Engineer: The target is a GPP34 family phosphoprotein from Frankiaceae, or possibly one domain of it.

Its sequence is: MQPPPSLPAQLYLLAYDLERNRMYRSPYLGRALRAAAATELYQAGLLTDENGRVKPVAPRAEHRPHAEGRPGQPAAPGRRRTPTADELCAQLIGEVGASSRHRSWKHWVKKNQRTAGRVVRDQLEAGRWIRVERRRILGMIPATSVTVRDRAMVRRLHREVEQVLHGGPAGRADPGPASLAALLAAGQIGAMKSGRARRALKGRLALLEPVAGPAVPALRAAVREAQAAESAGAAG

The starting minibinder, 82 residues long, is: SDEAEDEVNLNSGGPSEAIDQILKALARRAKRERARTGSTESDEAFFQRILEIGRAALAPKGLLPFITEEDIAAKIRKYLAQ

Predicted complex (target, then binder):
Amino acid sequence: MQPPPSLPAQLYLLAYDLERNRMYRSPYLGRALRAAAATELYQAGLLTDENGRVKPVAPRAEHRPHAEGRPGQPAAPGRRRTPTADELCAQLIGEVGASSRHRSWKHWVKKNQRTAGRVVRDQLEAGRWIRVERRRILGMIPATSVTVRDRAMVRRLHREVEQVLHGGPAGRADPGPASLAALLAAGQIGAMKSGRARRALKGRLALLEPVAGPAVPALRAAVREAQAAESAGAAG
Amino acid sequence: SDEAEDEVNLNSGGPSEAIDQILKALARRAKRERARTGSTESDEAFFQRILEIGRAALAPKGLLPFITEEDIAAKIRKYLAQ
Repeated sequence: MQPPPSLPAQLYLLAYDLERNRMYRSPYLGRALRAAAATELYQAGLLTDENGRVKPVAPRAEHRPHAEGRPGQPAAPGRRRTPTADELCAQLIGEVGASSRHRSWKHWVKKNQRTAGRVVRDQLEAGRWIRVERRRILGMIPATSVTVRDRAMVRRLHREVEQVLHGGPAGRADPGPASLAALLAAGQIGAMKSGRARRALKGRLALLEPVAGPAVPALRAAVREAQAAESAGAAG
Repeated sequence: SDEAEDEVNLNSGGPSEAIDQILKALARRAKRERARTGSTESDEAFFQRILEIGRAALAPKGLLPFITEEDIAAKIRKYLAQ
């Protein structure tokens, strides 16, 4: 089975613990998924960075090269890849377009992060990359259990990320796996939950981060902010 | 919707995480219902009822061996206070 095409969907699958057959405990997964969507839109040229703020690329109103042809006739489509086929990407680009002002990458990583996991999960279920069992606790509280349908495919995604983290020149890294590696580290997901692991890879991760773009340092900042807030609450 | 916000992921993390998510969702739902209905139940009676329901939610899932009675109570108090 081929992997799902989007970074948010692939990142969600990388948050699955194949050894224990369950999702990792990933308290920052929602933020990481938002950052994956922002990364995908950035790499596609639909969002740009303007002095640390997110700016949507104005549609060229490309007025179809075909609008100069026959009005009303559909263009013969080239195969246009659109990141907005991914539901989380579609939501993010819509949110940015509706904003009255340009906001930081961190703002967009944090916005709606609490629902991002469900959005990506439902998309993966609809595409049959995961199975979601649904039940109600005491007839009241909705509850789910997630399993991946194709363990070998998820294992291949992990291997691609591991190869980028530990092998080859960083300058030749495939943007997809490089972005996923950077997002996993900034989101502290799976093996990257270990501070020791992140420190051991600090130099490598620094080389991969520019490949991914500005949403990765924003994710790291949002995660550190959340951790600081948790520590302040625990100390009180 | 409010029900969607209470959704529990039963296989994210281990038993300790499942327990935490269940008790959090239960407490938050119970608070909203109490506020909506204008209940005259005392705070202590409310807490004791939710504690009973929390134990009933954990027992069929085999989660009670992973938490003490005191910790169930502490978690419910924590989430009712939020």

What is the site like?

Analyst: It centres on the target's strand region from R135 to T147, which includes hydrophobic I137, L138, M140 and I141. A target loop from N21 to R25 and several helical arginines complete it. Every structure and outcome here is computed from a model of the interface, and none is measured.

Engineer: Is the binder change A57->L a help, a hindrance, or neither?

Analyst: A hindrance to predicted binding. In binder helix 3, A57 rests against the target's L138, but with leucine the binder cannot be placed reliably. The branched side chain may fit poorly in these surroundings. The start remains the reference, the best design so far, on which each candidate is built.

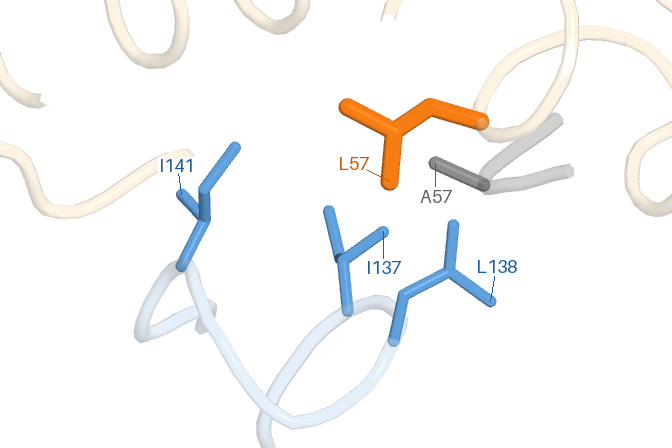
A57->L, with the old side chain gray, the new one orange, and target residues I137, L138 and I141 blue. These views use one predicted model apiece and draw its polar contacts as dashes; a bond that most other predictions lack is treated as absent in the text.

Engineer: Is the P60->E candidate worse at binding than the reference?

Analyst: No, it's predicted to be better. P60, in binder helix 3, has no lasting contact with the target. Glutamate lies against target I137 and L138 and hydrogen-bonds to the L138 backbone, which plausibly explains the gain. Elsewhere, binder A56 picks up target L138, while binder A25 loses target I141. The change is carried forward.

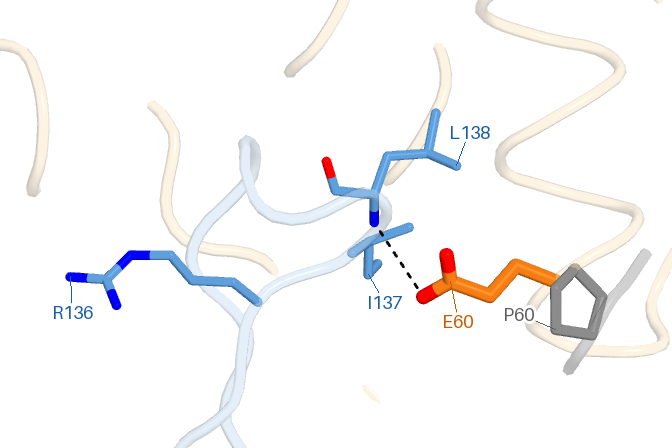
P60->E beside target residues R136, I137 and L138.

Engineer: Does E7->L compromise binding?

Analyst: Yes, severely, in the prediction. E7, in the binder loop after helix 1, forms a salt bridge with target R121 and leans on target P142 and T144. Leucine leaves no trustworthy binding arrangement, probably because it cannot pair with the arginine's charge. E7 stays.

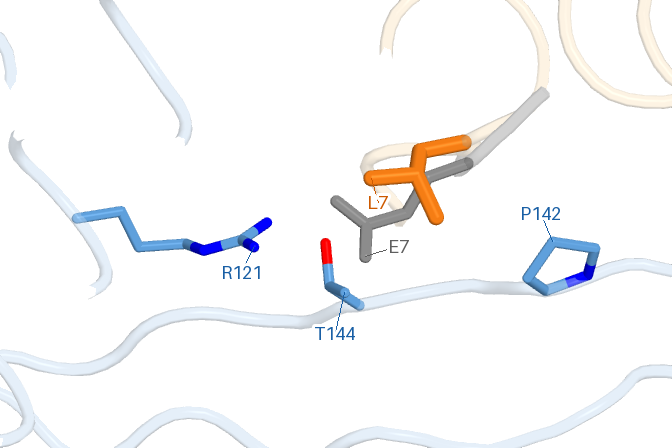
E7->L with target residues R121, P142 and T144.

Engineer: What happens to affinity when N9->I is introduced?

Analyst: Predicted affinity falls. N9, in the same binder loop, only grazes target M23 and T144, and isoleucine grazes T144 alone. Such faint contacts don't explain the drop. The reference keeps N9.

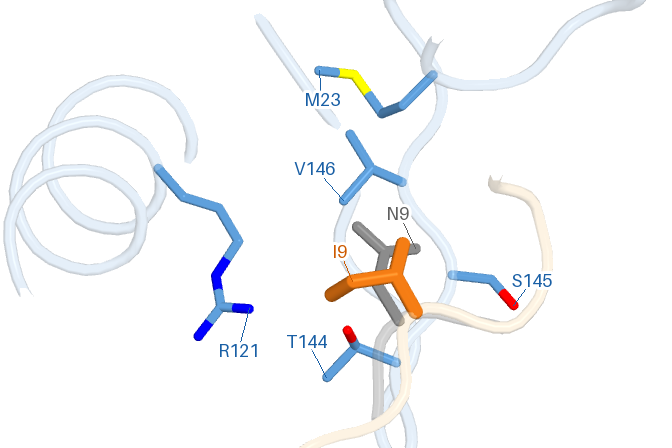
N9->I with target residues M23, R121, T144, S145 and V146.

Engineer: How should the E3->N candidate be ranked?

Analyst: Below the reference in computed binding, so it is set aside. E3, in binder helix 1, brushes target P142, while asparagine makes no consistent contact. Losing a negative charge near an arginine-rich site could matter, though that is an inference.

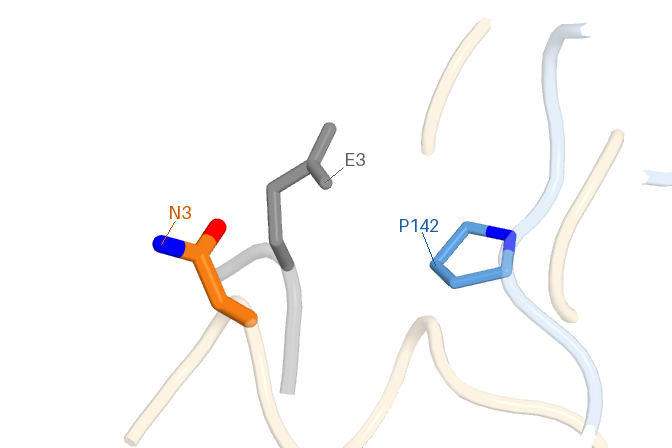
E3->N near target residue P142.

Engineer: What's the verdict on L10->D?

Analyst: Unfavourable, with far weaker predicted binding. L10, in the binder loop, nestles against target R135 and A143, and its backbone hydrogen-bonds to that of target T144. With aspartate, the binder's placement becomes uncertain. Despite the nearby arginine, this spot seems to need a hydrophobic side chain, and L10 remains.

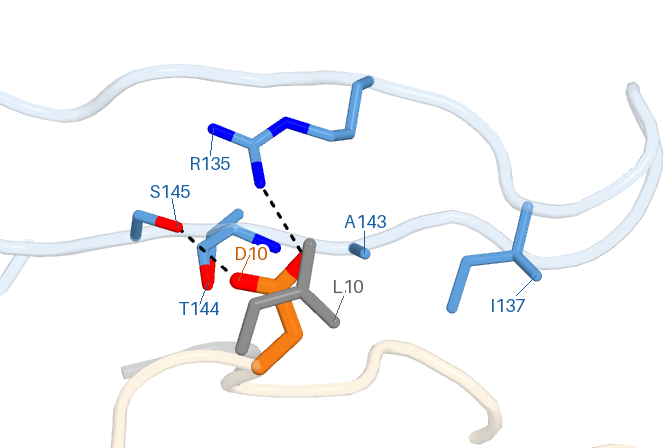
L10->D among target residues R135, I137, A143, T144 and S145.

Engineer: Does E7->K help, hinder, or do neither?

Analyst: It greatly hinders modelled binding and is dropped. The binder's glutamate pairs with target R121 and touches target P142 and T144, whereas lysine gives no dependable complex. It would bring a positive charge toward the arginine, but since neutral leucine also fares badly, losing the acid is the likely common cause.

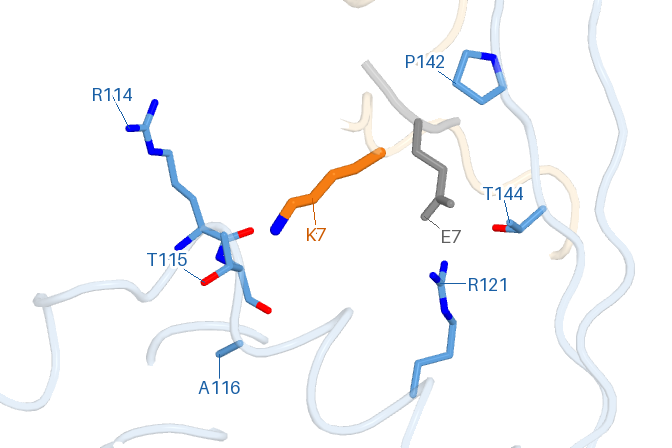
E7->K laid onto the earlier design's pose, with target residues including R114, R121, P142 and T144.

Engineer: Is the D6->E candidate a poorer binder than the reference?

Analyst: Yes, it's predicted to be poorer. At this position in binder helix 1, both acids just skim target I141 and P142. Glutamate adds one carbon and keeps the charge, and the contacts offer no explanation for the loss. D6 stays.

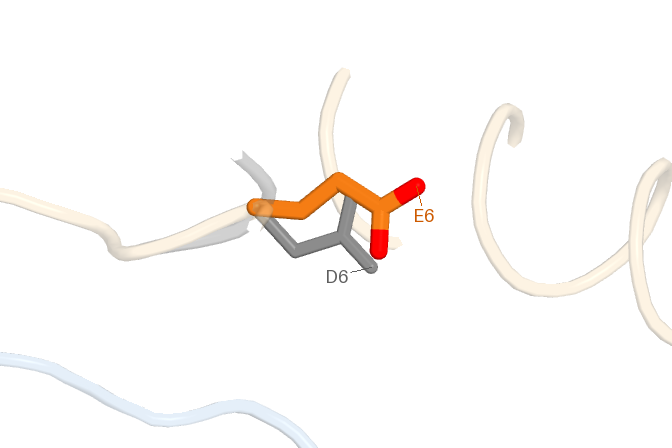
D6->E, with no target residue close enough to be drawn.

Engineer: Does K61->V compromise binding relative to the reference?

Analyst: No, it's a predicted improvement. K61, in binder helix 3, packs against target I137 but holds its positive charge near target R135. Valine keeps the packing without the charge, and binder E60 gains a salt bridge to R135. Relieved repulsion and the new pairing probably both contribute. This candidate becomes the reference.

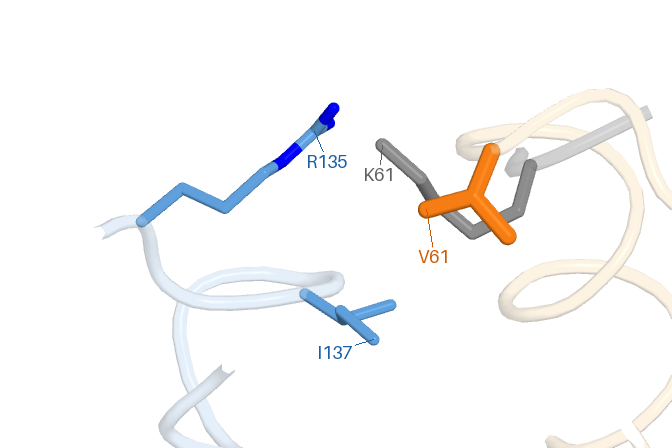
K61->V beside target residues R135 and I137.

Engineer: What does L26->F do to affinity?

Analyst: Computed affinity holds about steady. L26, in binder helix 2, touches target I141, and phenylalanine also reaches target I137, L138 and M140. Binder A25 and R29 gain contact with I141 too. Meanwhile, R29 loses both its hydrogen bond to the target's M140 backbone and its closeness to like-charged target R136. The gains and losses may cancel, and L26 is retained.

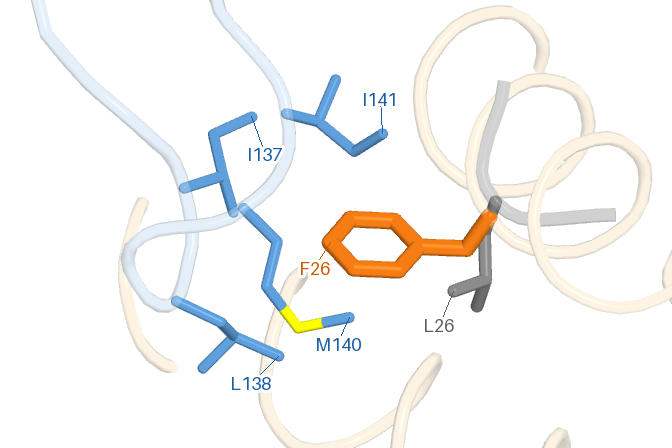
L26->F with target residues I137, L138, M140 and I141.

Engineer: Where does N11->E rank?

Analyst: Far below the reference in predicted binding. N11, in the binder loop, fits against target R22, S145 and V146. Its backbone pairs with target M23, and it also hydrogen-bonds to the V146 backbone, linking the target's loop and strand. Glutamate yields no convincing bound structure, perhaps because it is longer and lacks the amide's hydrogen-bond donor. N11 stays.

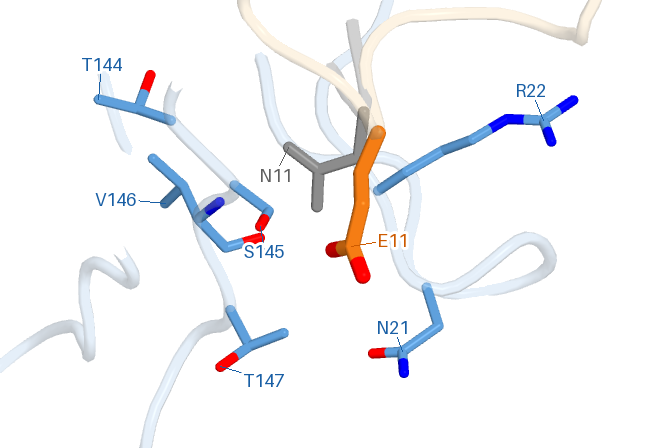
N11->E with target residues N21, R22 and T144 through T147.

Engineer: And the verdict on N11->W?

Analyst: Unfavourable, with much weaker binding expected. The binder again cannot be placed with confidence. Tryptophan is probably too bulky to reproduce asparagine's links to target M23 and V146. Together, the two changes suggest that this position needs a small, precisely placed amide, and neither is kept.

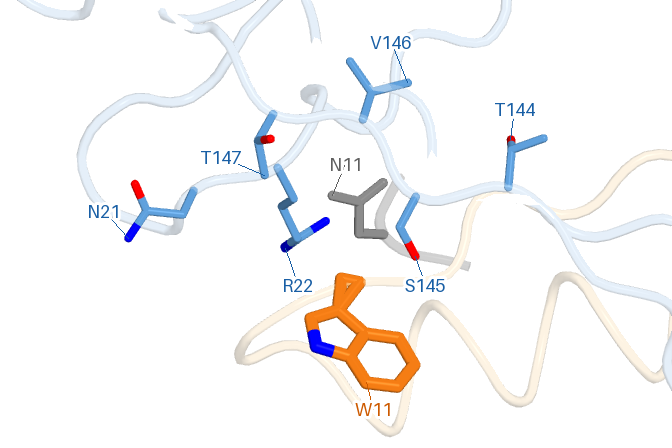
N11->W with target residues N21, R22 and T144 through T147.

Engineer: Would you call A57->M a help, a hindrance, or neither?

Analyst: Neither, really, as modelled. The binder's alanine touches target L138, while methionine also covers target I137, M140 and I141, and binder A25 regains I141. Its flexibility may let it fit where leucine struggles, although the reference now has different neighbours at binder positions 60 and 61. The extra contact brings no clear benefit, so A57 remains.

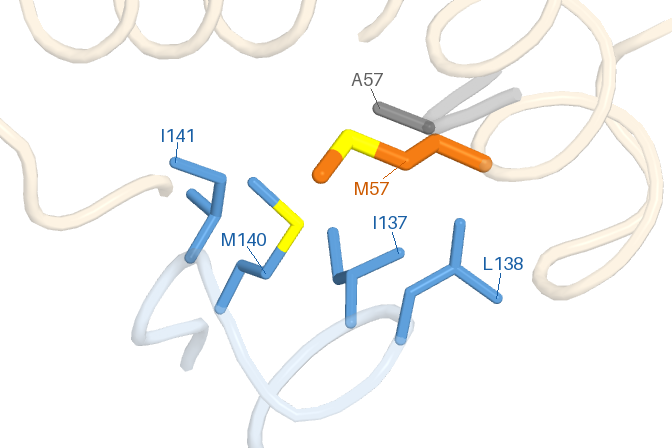
A57->M with target residues I137, L138, M140 and I141.

Engineer: Is the V8->M candidate worse at binding?

Analyst: Yes, far worse by prediction. V8, in the binder loop, pairs its backbone with target P142 and T144 and sits against target A143. Methionine preserves all of this and shows a further backbone hydrogen bond to T144, so the contacts don't account for the fall. Valine's branching may favour the extended shape needed for strand pairing. V8 stays.

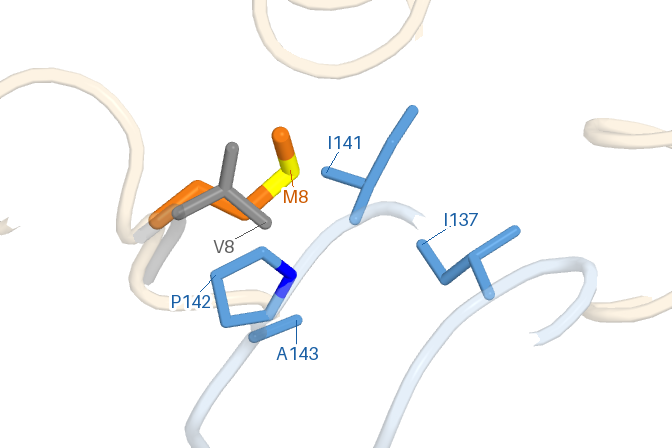
V8->M beside target residues I137, I141, P142 and A143.

Engineer: Does S12->L compromise binding?

Analyst: No, modelled binding improves. In the binder loop, serine hydrogen-bonds to the backbone of target Y24. Leucine gives that up to lie against target M23. Covering the methionine may be worth more than a polar bond that water could also supply. The change joins the reference.

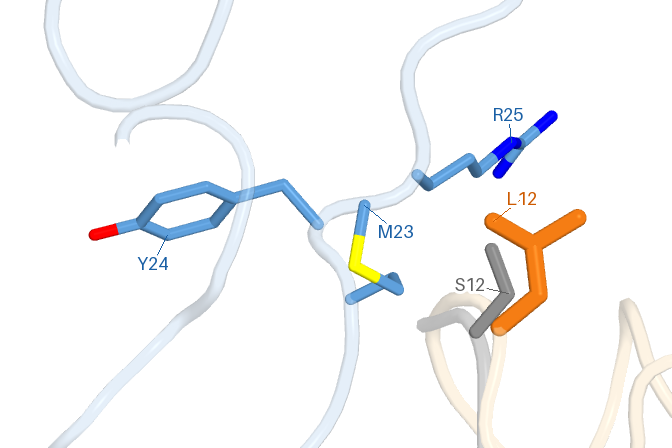
S12->L with target residues M23, Y24 and R25.

Engineer: What happens to affinity with R29->I?

Analyst: It is predicted to fall. R29, in binder helix 2, rests on target M140 and hydrogen-bonds to its backbone, though it sits near positively charged target R136. Isoleucine removes that charge and touches target M140 and I141, while binder D6 settles against target P142. The lost hydrogen bond may outweigh those gains. R29 is kept.

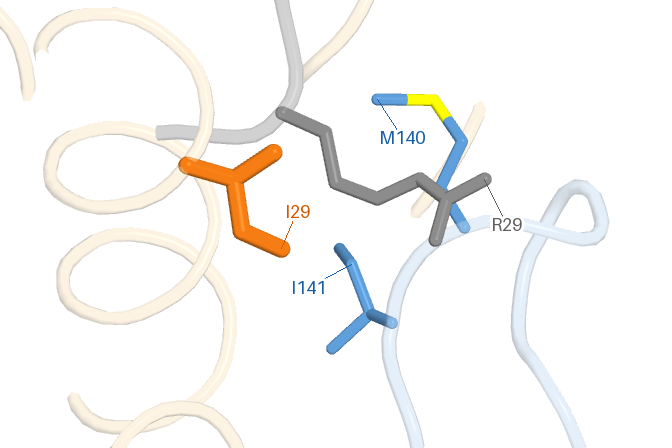
R29->I beside target residues M140 and I141.

Engineer: How does E17->D rank against the reference?

Analyst: Above it in predicted binding. E17, in binder helix 2, forms a salt bridge with target R25. Aspartate keeps the bridge and also packs against that arginine. The shorter acid may make a snugger pair with less flexibility to give up. This change is carried forward.

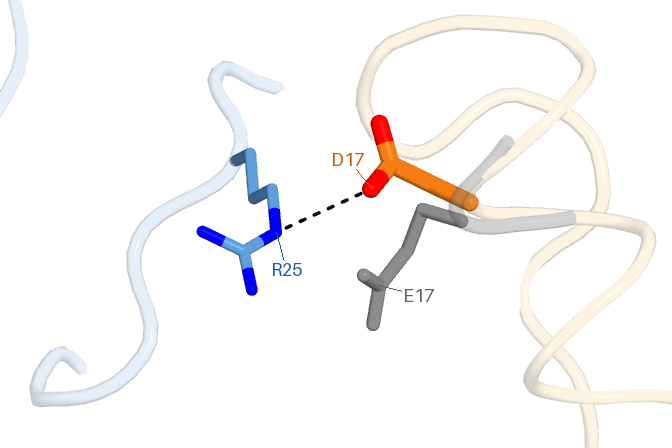
E17->D beside target residue R25.

Engineer: What's the verdict on E60->D?

Analyst: Neutral, with predicted binding about unchanged. In binder helix 3, either acid forms a salt bridge with target R135, lies against target I137 and L138, and hydrogen-bonds to the L138 backbone. Both lengths appear to suit the position, and the reference keeps E60.

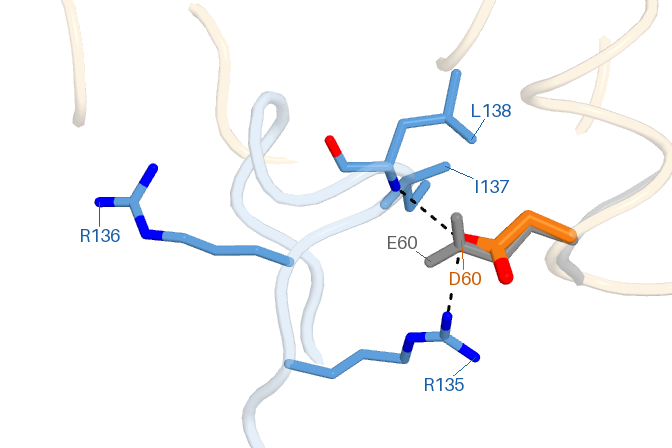
E60->D with target residues R135, R136, I137 and L138.

Engineer: Which design comes out best overall?

Analyst: The one combining P60->E, K61->V, S12->L and E17->D. Its predicted binding is far better than the start's, and its interface is modelled with confidence.

Its sequence is: SDEAEDEVNLNLGGPSDAIDQILKALARRAKRERARTGSTESDEAFFQRILEIGRAALAEVGLLPFITEEDIAAKIRKYLAQ

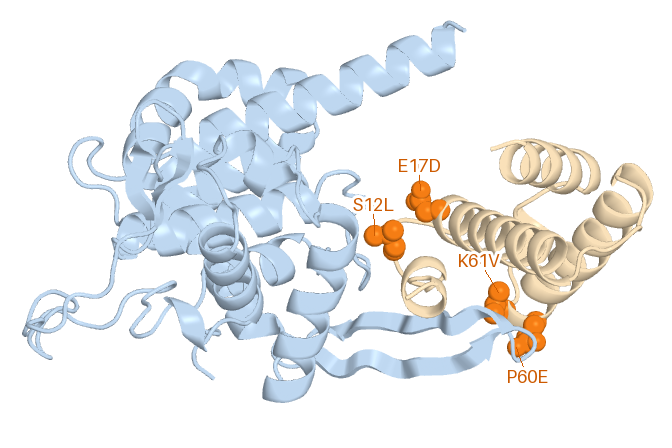
The whole final complex, with the target pale blue, the binder pale orange, and side chains that differ from the start as orange spheres.

Engineer: So what does this target want from a binder?

Analyst: The predictions favour a binder loop that pairs its backbone with the target strand around P142 to T144. That loop carries the most sensitive binder positions: an acid at 7 for target R121, compact valine at 8, hydrophobic leucine at 10, and asparagine at 11 to link the target's loop and strand.

Around this core, they favour leucine at binder position 12 against target M23, a short acid at 17 for target R25, and either acid at 60 for target R135. Uncharged valine suits binder position 61 against target I137, and arginine at 29 reaches the target's M140 backbone.

They argue against placing positive charge beside target R121 or R135, putting an acid at binder position 10, or enlarging binder positions 8 and 11. Even the binder's lightly touching E3, D6 and N9 do better than their replacements. Larger hydrophobic side chains at binder positions 26 and 57 can cover more of the target, but bring no predicted gain in binding.